# Varying an antibody Fv against a molybdopterin synthase subunit

The target was the molybdopterin synthase sulfur carrier subunit from Gammaproteobacteria.

Target sequence: MVEVLFFARIREQLGVDRLSLALPSAPINLQQFKQYLIENNDPSWAEVLLADNVVKAVNQEVVDDNHCLSEGDEIAFFPPVTGG

Starting Fv, numbered sequentially along each chain: VH: EVQLLESGGGLVQPGGSLRLSCAASGFTIGDYYLSWVRQAPGKGLEWVSSIENLTDDIYYADSVKGRFTISRDNSKNTLYLQMNSLRAEDTAVYYCARLAGVFVGDDGDNNVWGQGTTVTVSS VL: QAVLTQPASLSASPGASASLTCTLRSGISVGKKSIYWYQQKPGSPPQYLLRYHSDSKKQQGSGVPSRFSGSKDASANAGILLISGLQSEDEADYYCMINHLWDQVFGGGTKLTVL

This is the structural model for those sequences.
């Protein structure tokens, strides 16, 4: 099982703050996992999760879309942290 | 120099209210994840509340939820903790802290503590 | 059940090493968390020591001696603070902290005595 956390504006836009689910395949990277979430929820999730400015973290470390996921991972999505 | 300076502590009766202030200097308070952490006499550290810098999302420990309110005033560069319906178990030194948030890859300037202000809830 | 558990006290001799543990509750994996460590001396606020997630993802606090280091014991589900070459000034309370969900969670603290 993996835990998926949505923060701030992302949480508001999706209407959900947390998911717990099994990984659909192994190996799987974060890019593929985002597509899975979109396909298994609402098509409107695409505009939110695929936006270039969404920050992704796995196990409390910021990662890019090529990061491979493992069972027990905590995956988080949040808006960009820019000072301006 | 980066500093946090708490004030507003004191002696208050059970059921009373108190507002703590935390003045920030050397940085803009709205740019950082900020927390209140308390320490009862002879006890350990206990997280109380946090405010997220970008969205103003606010989090509370279950022990204070509904009684305490965190807020900030960017024009005064000050964080506040409004404490209502105070109980003896709220007696503690209250620290204002700039702690790393949940998605920390950068810990440099995110670990700053104030000197604390003492709240005593007693008849 | 406490989210983080630390032994209440630990004693060690000057020049020796102390290994302080921070055990996470069942259901929370130490491998997935950054573990933060703080030192607190009587009458003073806590001071940040270091963060340890992995050997490639760690950070030493500014001015913190290299004899302070972090690690993890996966079999015990615990974060570890190692203090080598103990000095009398290392006598203090030590706290671990994690971010869990939306909360910041501290351990109960370990009082280290250097005898």
């Amino acid at each position: 099982m993996v835990e998926v956390l949505f923060f701030a504006r992302i949480r508001e836009q999706l209407g959900v703050d947390r998911l717990s689910l099994a990984l659909p395949s192994a190996p799987i990277n974060l890019q593929q996992f985002k597509q899975y979430l979109i396909e298994n929820n609402d098509p409107s999730w695409a505009e939110v999760l695929l936006a270039d400015n969404v920050v992704k973290a796995v196990n409390q470390e910021v990662v890019d879309d090529n990061h491979c996921l493992s069972e027990g991972d905590e995956i988080a999505f949040f808006p960009p942290v820019t000072g301006g | 120099e980066v500093q946090l300076l708490e004030s507003g502590g004191g002696l208050v009766q059970p059921g009373g209210s108190l507002r703590l202030s935390c003045a920030a200097s050397g940085f803009t308070i709205g740019d950082y994840y900020l927390s209140w952490v308390r320490q009862a006499p002879g006890k350990g550290l206990e997280w109380v509340s946090s405010i997220e810098n970008l969205t103003d999302d606010i989090y509370y420990a279950d022990s204070v939820k509904g009684r305490f309110t965190i807020s900030r005033d960017n024009s005064k560069n000050t964080l506040y903790l409004q404490m209502n319906s105070l109980r003896a178990e709220d007696t503690a030194v209250y620290y204002c802290a700039r702690l790393a948030g949940v998605f920390v890859g950068d810990d440099g300037d995110n670990n700053v503590w104030g000197q604390g202000t003492t709240v005593t809830v007693s008849s | 059940q406490a989210v983080l558990t630390q032994p209440a006290s630990l004693s060690a001799s000057p020049g020796a090493s102390a290994s302080l543990t921070c055990t996470l509750r069942s259901g929370i994996s130490v491998g997935k968390k950054s573990i933060y460590w703080y030192q607190q001396k009587p009458g003073s606020p806590p001071q940040y020591l270091l963060r340890y997630h992995s050997d490639s993802k760690k950070q030493q606090g500014s001015g913190v001696p290299s004899r302070f280091s972090g690690s993890k014991d996966a079999s015990a589900n615990a974060g570890i603070l190692l203090i080598s070459g103990l000095q009398s000034e290392d006598e203090a309370d030590y706290y671990c902290m994690i971010n869990h969900l939306w909360d910041q969670v501290f351990g109960g603290g370990t009082k280290l005595t250097v005898l």

Binding was never measured; all structures and outcomes here are computed predictions.

## The lysines of CDR-L1

Trial 1 made the edit light K32R in the starting Fv, the initial working design. Light Lys32 lay against target Asn59 and formed a salt bridge with target Asp73. The predicted affinity with K32R roughly equalled that of the working design. Arginine preserved these contacts and added a hydrogen bond to the backbone of target Gly72, which suggested that the shared positive charge mattered most. Lysine stayed.

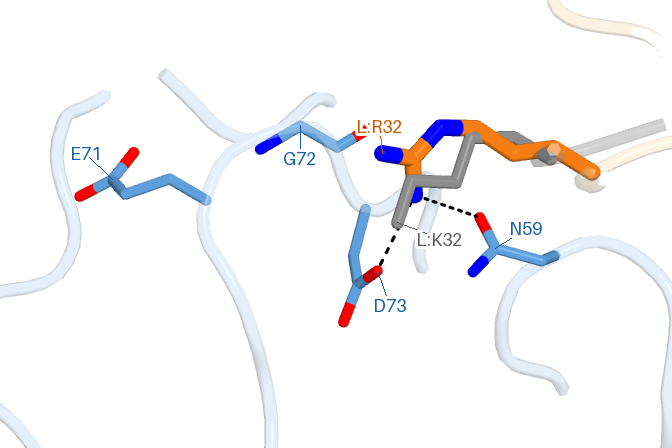
Light K32R with target Asn59, Glu71, Gly72 and Asp73; close-ups show the old side chain in gray, the new in orange and target residues in blue. Throughout, dashed lines are the polar contacts of just the one model drawn; the discussion ignores those that don't recur across predictions.

Trial 2, light K33S, replaced the neighbouring lysine, which formed a salt bridge with target Glu74. The variant was predicted to bind less strongly than the working design and was dropped. The serine could not be placed reliably, but a short, neutral side chain presumably could not replace the charge pair.

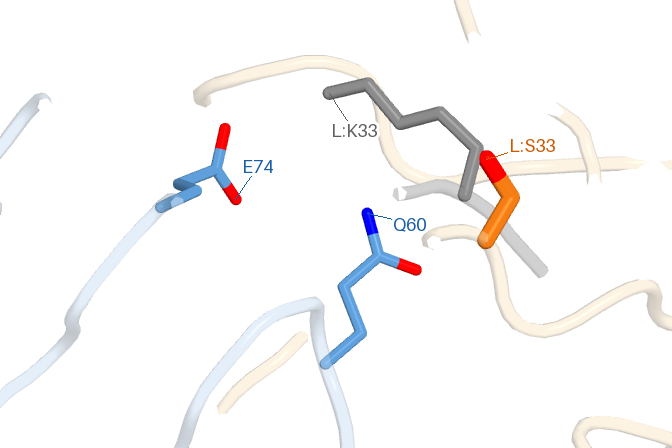
Light K33S with target Gln60 and Glu74.

## CDR-H3 and the light-chain loops

Trial 3, heavy V102T, altered a CDR-H3 valine resting on target Phe7. With V102T in the sequence, computed affinity was essentially unchanged, and valine was retained. Threonine only grazed target Phe7 and Gln60, so the valine's packing probably contributed little.

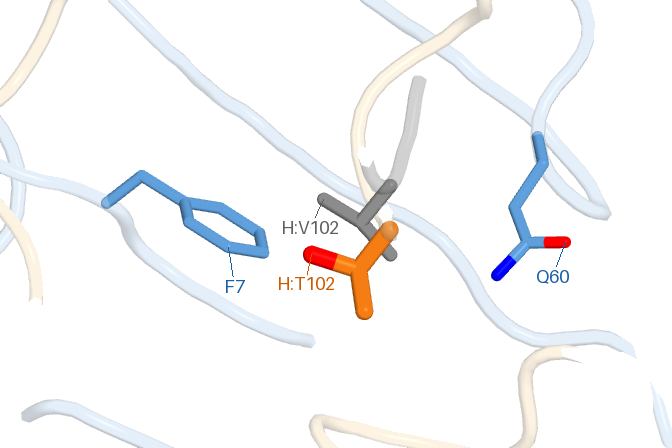
Heavy V102T with target Phe7 and Gln60.

Trial 4 made light L101I in CDR-L3, where leucine leaned on target Arg18. The edit was predicted to leave the Fv binding about as tightly and was not adopted. Isoleucine met target Leu5 instead, apparently trading one nonpolar contact for a comparable one.

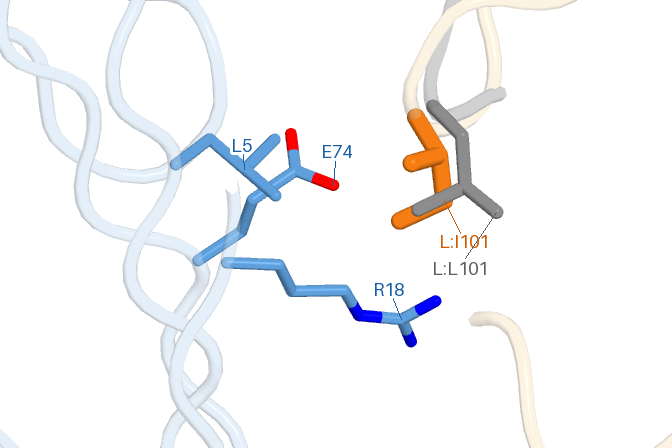
Light L101I with target Leu5, Arg18 and Glu74.

Trial 5, heavy V104H, changed a CDR-H3 valine that only brushed target Gln60. Once V104H was introduced, the modelled interaction weakened, so valine stayed. The histidine's position was uncertain, and the contacts did not explain the loss.

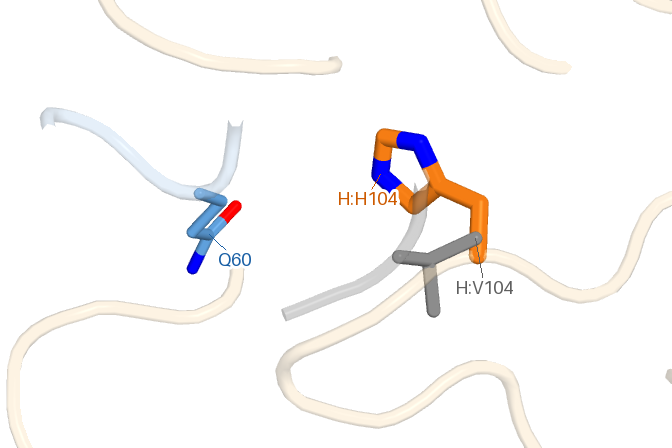
Heavy V104H with target Gln60.

Trial 6, light K32S, returned to the CDR-L1 lysine that touched target Asn59 and paired with target Asp73. The predicted affinity with K32S trailed that of the working design, and the edit was discarded. No dependable placement emerged for serine. Since arginine had been tolerated, this position seemed to need a long, positive side chain.

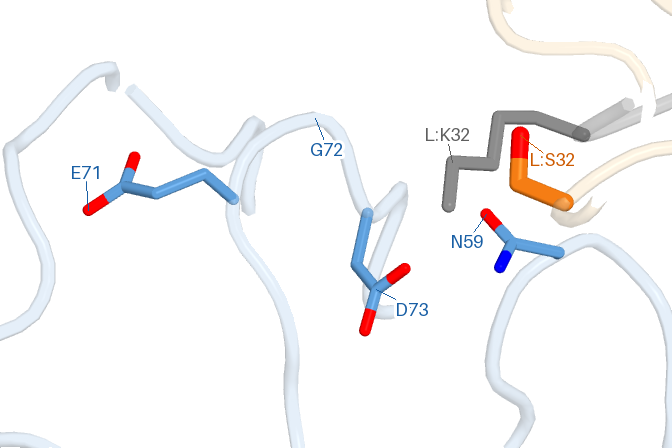
Light K32S with target Asn59, Glu71, Gly72 and Asp73.

## Around the target's nonpolar surface

Trial 7, light W102M, replaced a CDR-L3 tryptophan lying across target Leu5, Phe7 and Asp17. The variant was predicted to bind about as strongly as the working design and was not kept. Methionine reached the same residues, suggesting that the large ring was dispensable. Elsewhere, hydrogen bonding to target Gln60 passed from light Ser34 and Asn99 to heavy Val102.

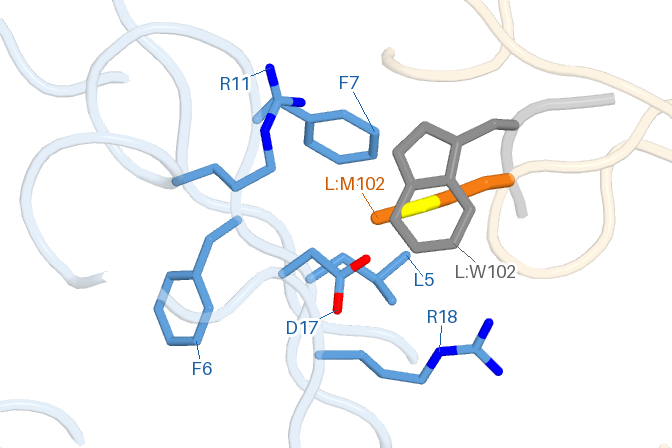
Light W102M with target Leu5, Phe7, Asp17 and their neighbours.

Trial 8 made heavy L54M in CDR-H2, where leucine sat against target Val81. With L54M in place, expected affinity stayed about level, and leucine remained. Methionine merely skimmed target Pro79 and Pro80, while light Lys32 exchanged its salt bridge for a hydrogen bond to the backbone of target Gly72. The contact with target Val81 thus appeared to be minor.

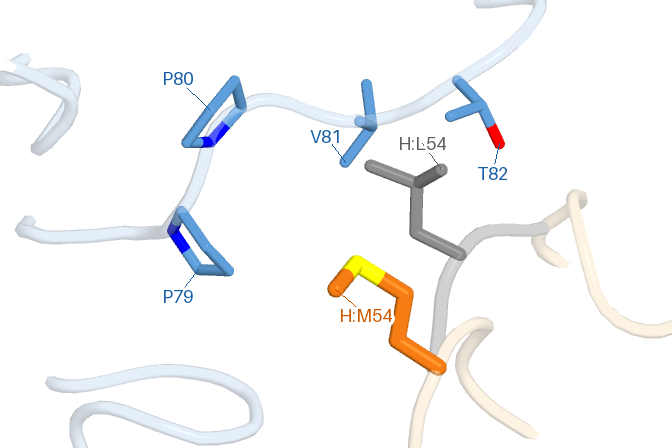
Heavy L54M with target Pro79, Pro80, Val81 and Thr82.

Trial 9, heavy F103L, removed a CDR-H3 aromatic ring that contacted target Phe7 and Phe78. The edit was predicted to leave the Fv binding more tightly, and it entered the working design. Leucine settled against target Val62 and Phe78. The backbones of heavy Gly101 and Val104 gained hydrogen bonds to target Gln60 as light Ser34 and Asn99 lost theirs. Light Lys32 also gained a bond to target Ser70, while light His53 lost its bond to target Asn59. The smaller side chain may have let CDR-H3 sit closer while still covering nonpolar surface.

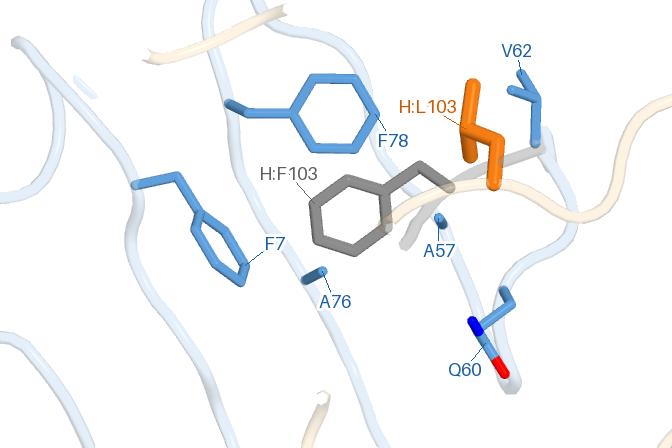
Heavy F103L with target Phe7, Gln60, Val62, Phe78 and their neighbours.

Trial 10 made light L101E. In the updated working design, this leucine lay against target Glu3 and Glu74, and its backbone hydrogen-bonded to the latter. Once L101E was introduced, the predicted interaction weakened sharply, and the edit was rejected. The new side chain could not be located with confidence, but repulsion from the target's glutamates was a likely cause, along with lost nonpolar packing.

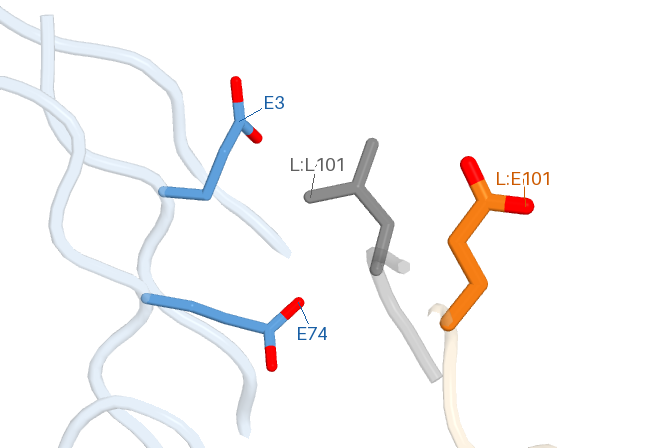
Light L101E with target Glu3 and Glu74.

Trial 11, light W102F, revisited the tryptophan, which now touched target Leu5 and Phe7. The predicted affinity with W102F exceeded that of the working design, and the edit was carried forward with heavy F103L. Phenylalanine held those contacts and reached target Asp17. Heavy Leu103 moved from target Val62 to Phe7, and heavy Gly105 took over backbone bonding to target Gln60. A compact ring perhaps fitted better than bulky tryptophan or flexible methionine, although methionine had been tried in an earlier design.

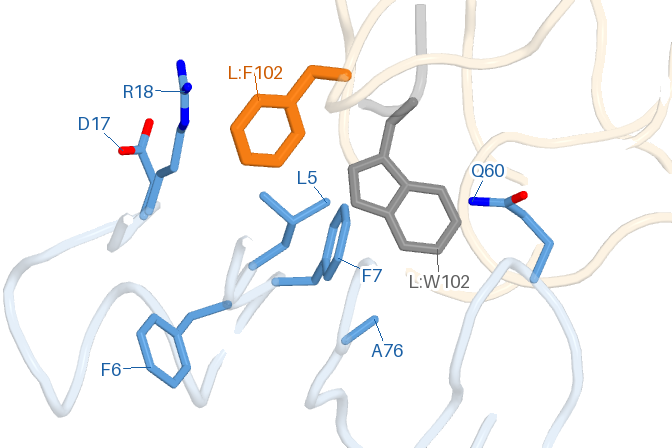
Light W102F with target Leu5, Phe7, Asp17, Gln60 and their neighbours.

Trial 12, light L101N, replaced the leucine now nestled among target Glu3, Arg18 and Glu74. The variant was predicted to bind far less strongly than the working design and was dropped. Asparagine made only glancing contact with target Leu5 and Arg18, and the backbone bond to target Glu74 disappeared. Because asparagine is neutral, repulsion alone could not explain this position. Taken with the isoleucine and glutamate results, the outcome pointed to a need for nonpolar bulk, which can rest on the hydrocarbon stems of charged residues.

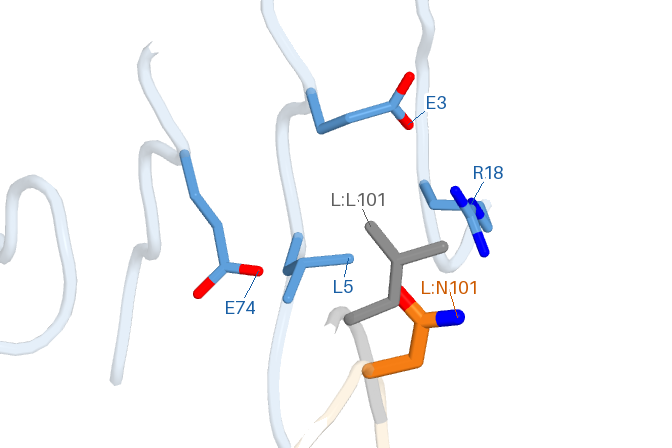
Light L101N with target Glu3, Leu5, Arg18 and Glu74.

## Polar contacts at target Arg11, Glu74 and Gln60

Trial 13 made heavy D57E in CDR-H2. The aspartate touched target Ala8, hydrogen-bonded to its backbone and formed a salt bridge with target Arg11. With D57E in the sequence, computed affinity was lower, so aspartate stayed. Glutamate kept the polar interactions but no longer packed against target Ala8. Its extra methylene probably loosened the fit and added flexibility that had to be given up on binding.

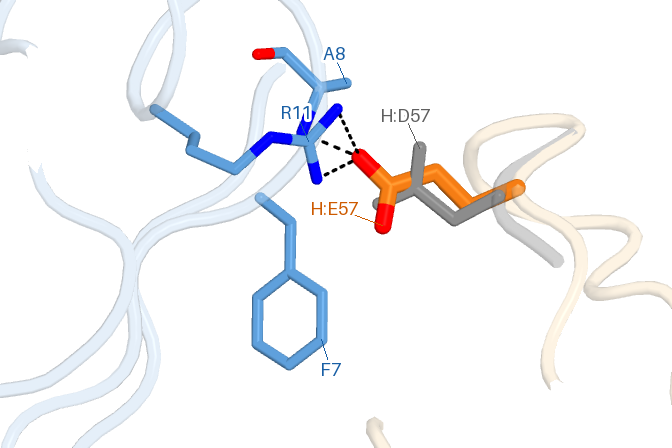
Heavy D57E with target Phe7, Ala8 and Arg11.

Trial 14, light K33Y, again removed the lysine paired with target Glu74. The edit was predicted to leave the Fv binding much less tightly and was discarded. Tyrosine hydrogen-bonded to target Glu74 and pressed on target Gln60, and the Fv shifted on the target. Heavy Tyr59 and Leu103 lost contact with target Phe7, heavy Gly105 lost its bond to target Gln60, and heavy Asp57 approached the like-charged target Glu12. As with serine, the missing charge was a likely cause, here perhaps compounded by the ring's bulk.

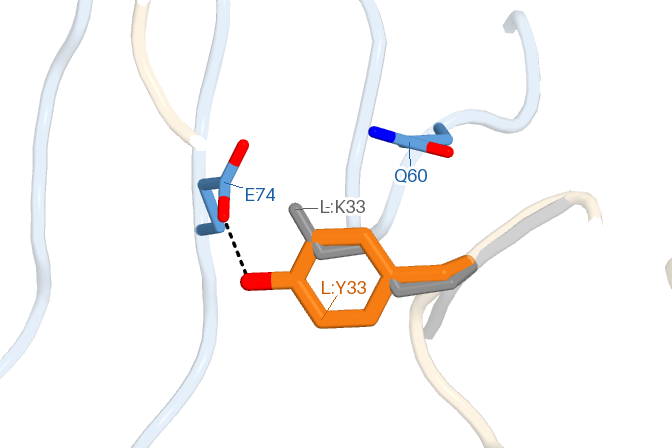
Light K33Y with target Gln60 and Glu74, the previous Fv superimposed on the new pose.

Trial 15, heavy G105D, changed the CDR-H3 glycine whose backbone hydrogen-bonded to that of target Gln60. Once G105D was introduced, the modelled interaction strengthened, and the edit joined the working design. Aspartate made the same bond and nothing new, so the contacts did not explain the gain. Replacing flexible glycine may have steadied the loop.

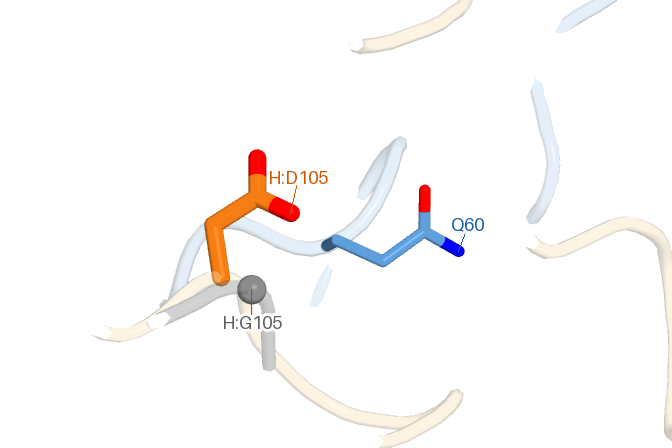
Heavy G105D with target Gln60.

## The interface as a whole

The best design combined heavy F103L/G105D with light W102F. Its predicted binding was far better than that of the starting Fv, and its interface was modelled with moderate confidence.

Final Fv: VH: EVQLLESGGGLVQPGGSLRLSCAASGFTIGDYYLSWVRQAPGKGLEWVSSIENLTDDIYYADSVKGRFTISRDNSKNTLYLQMNSLRAEDTAVYYCARLAGVLVDDDGDNNVWGQGTTVTVSS VL: QAVLTQPASLSASPGASASLTCTLRSGISVGKKSIYWYQQKPGSPPQYLLRYHSDSKKQQGSGVPSRFSGSKDASANAGILLISGLQSEDEADYYCMINHLFDQVFGGGTKLTVL

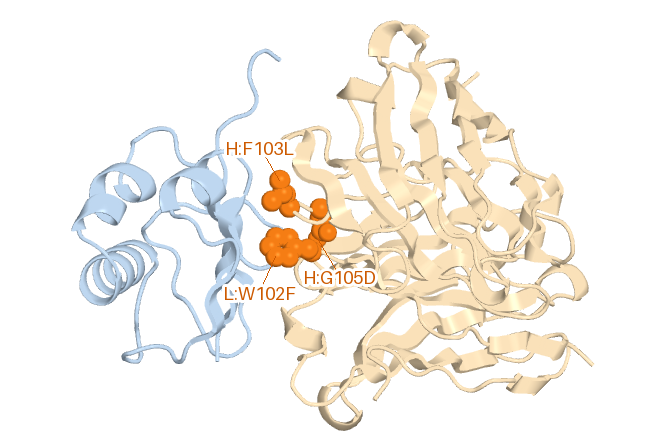
The final complex, with the target in pale blue, the Fv in pale orange and the side chains from heavy F103L/G105D and light W102F as orange spheres.

The predictions favored moderately sized nonpolar side chains over target Leu5, Phe7 and Phe78: leucine at heavy 103 and phenylalanine at light 102, with a branched nonpolar residue at light 101. Around these they favored matched charges, namely lysine or arginine at light 32 for target Asp73, lysine at light 33 for target Glu74, and the short aspartate at heavy 57 for target Arg11. They also favored designs whose CDR-H3 backbone bonded to target Gln60, with aspartate preferred to glycine at heavy 105.

The changes to avoid, by the same predictions, were neutralizing either CDR-L1 lysine, putting an acidic or polar residue at light 101, lengthening heavy Asp57 and placing histidine at heavy 104.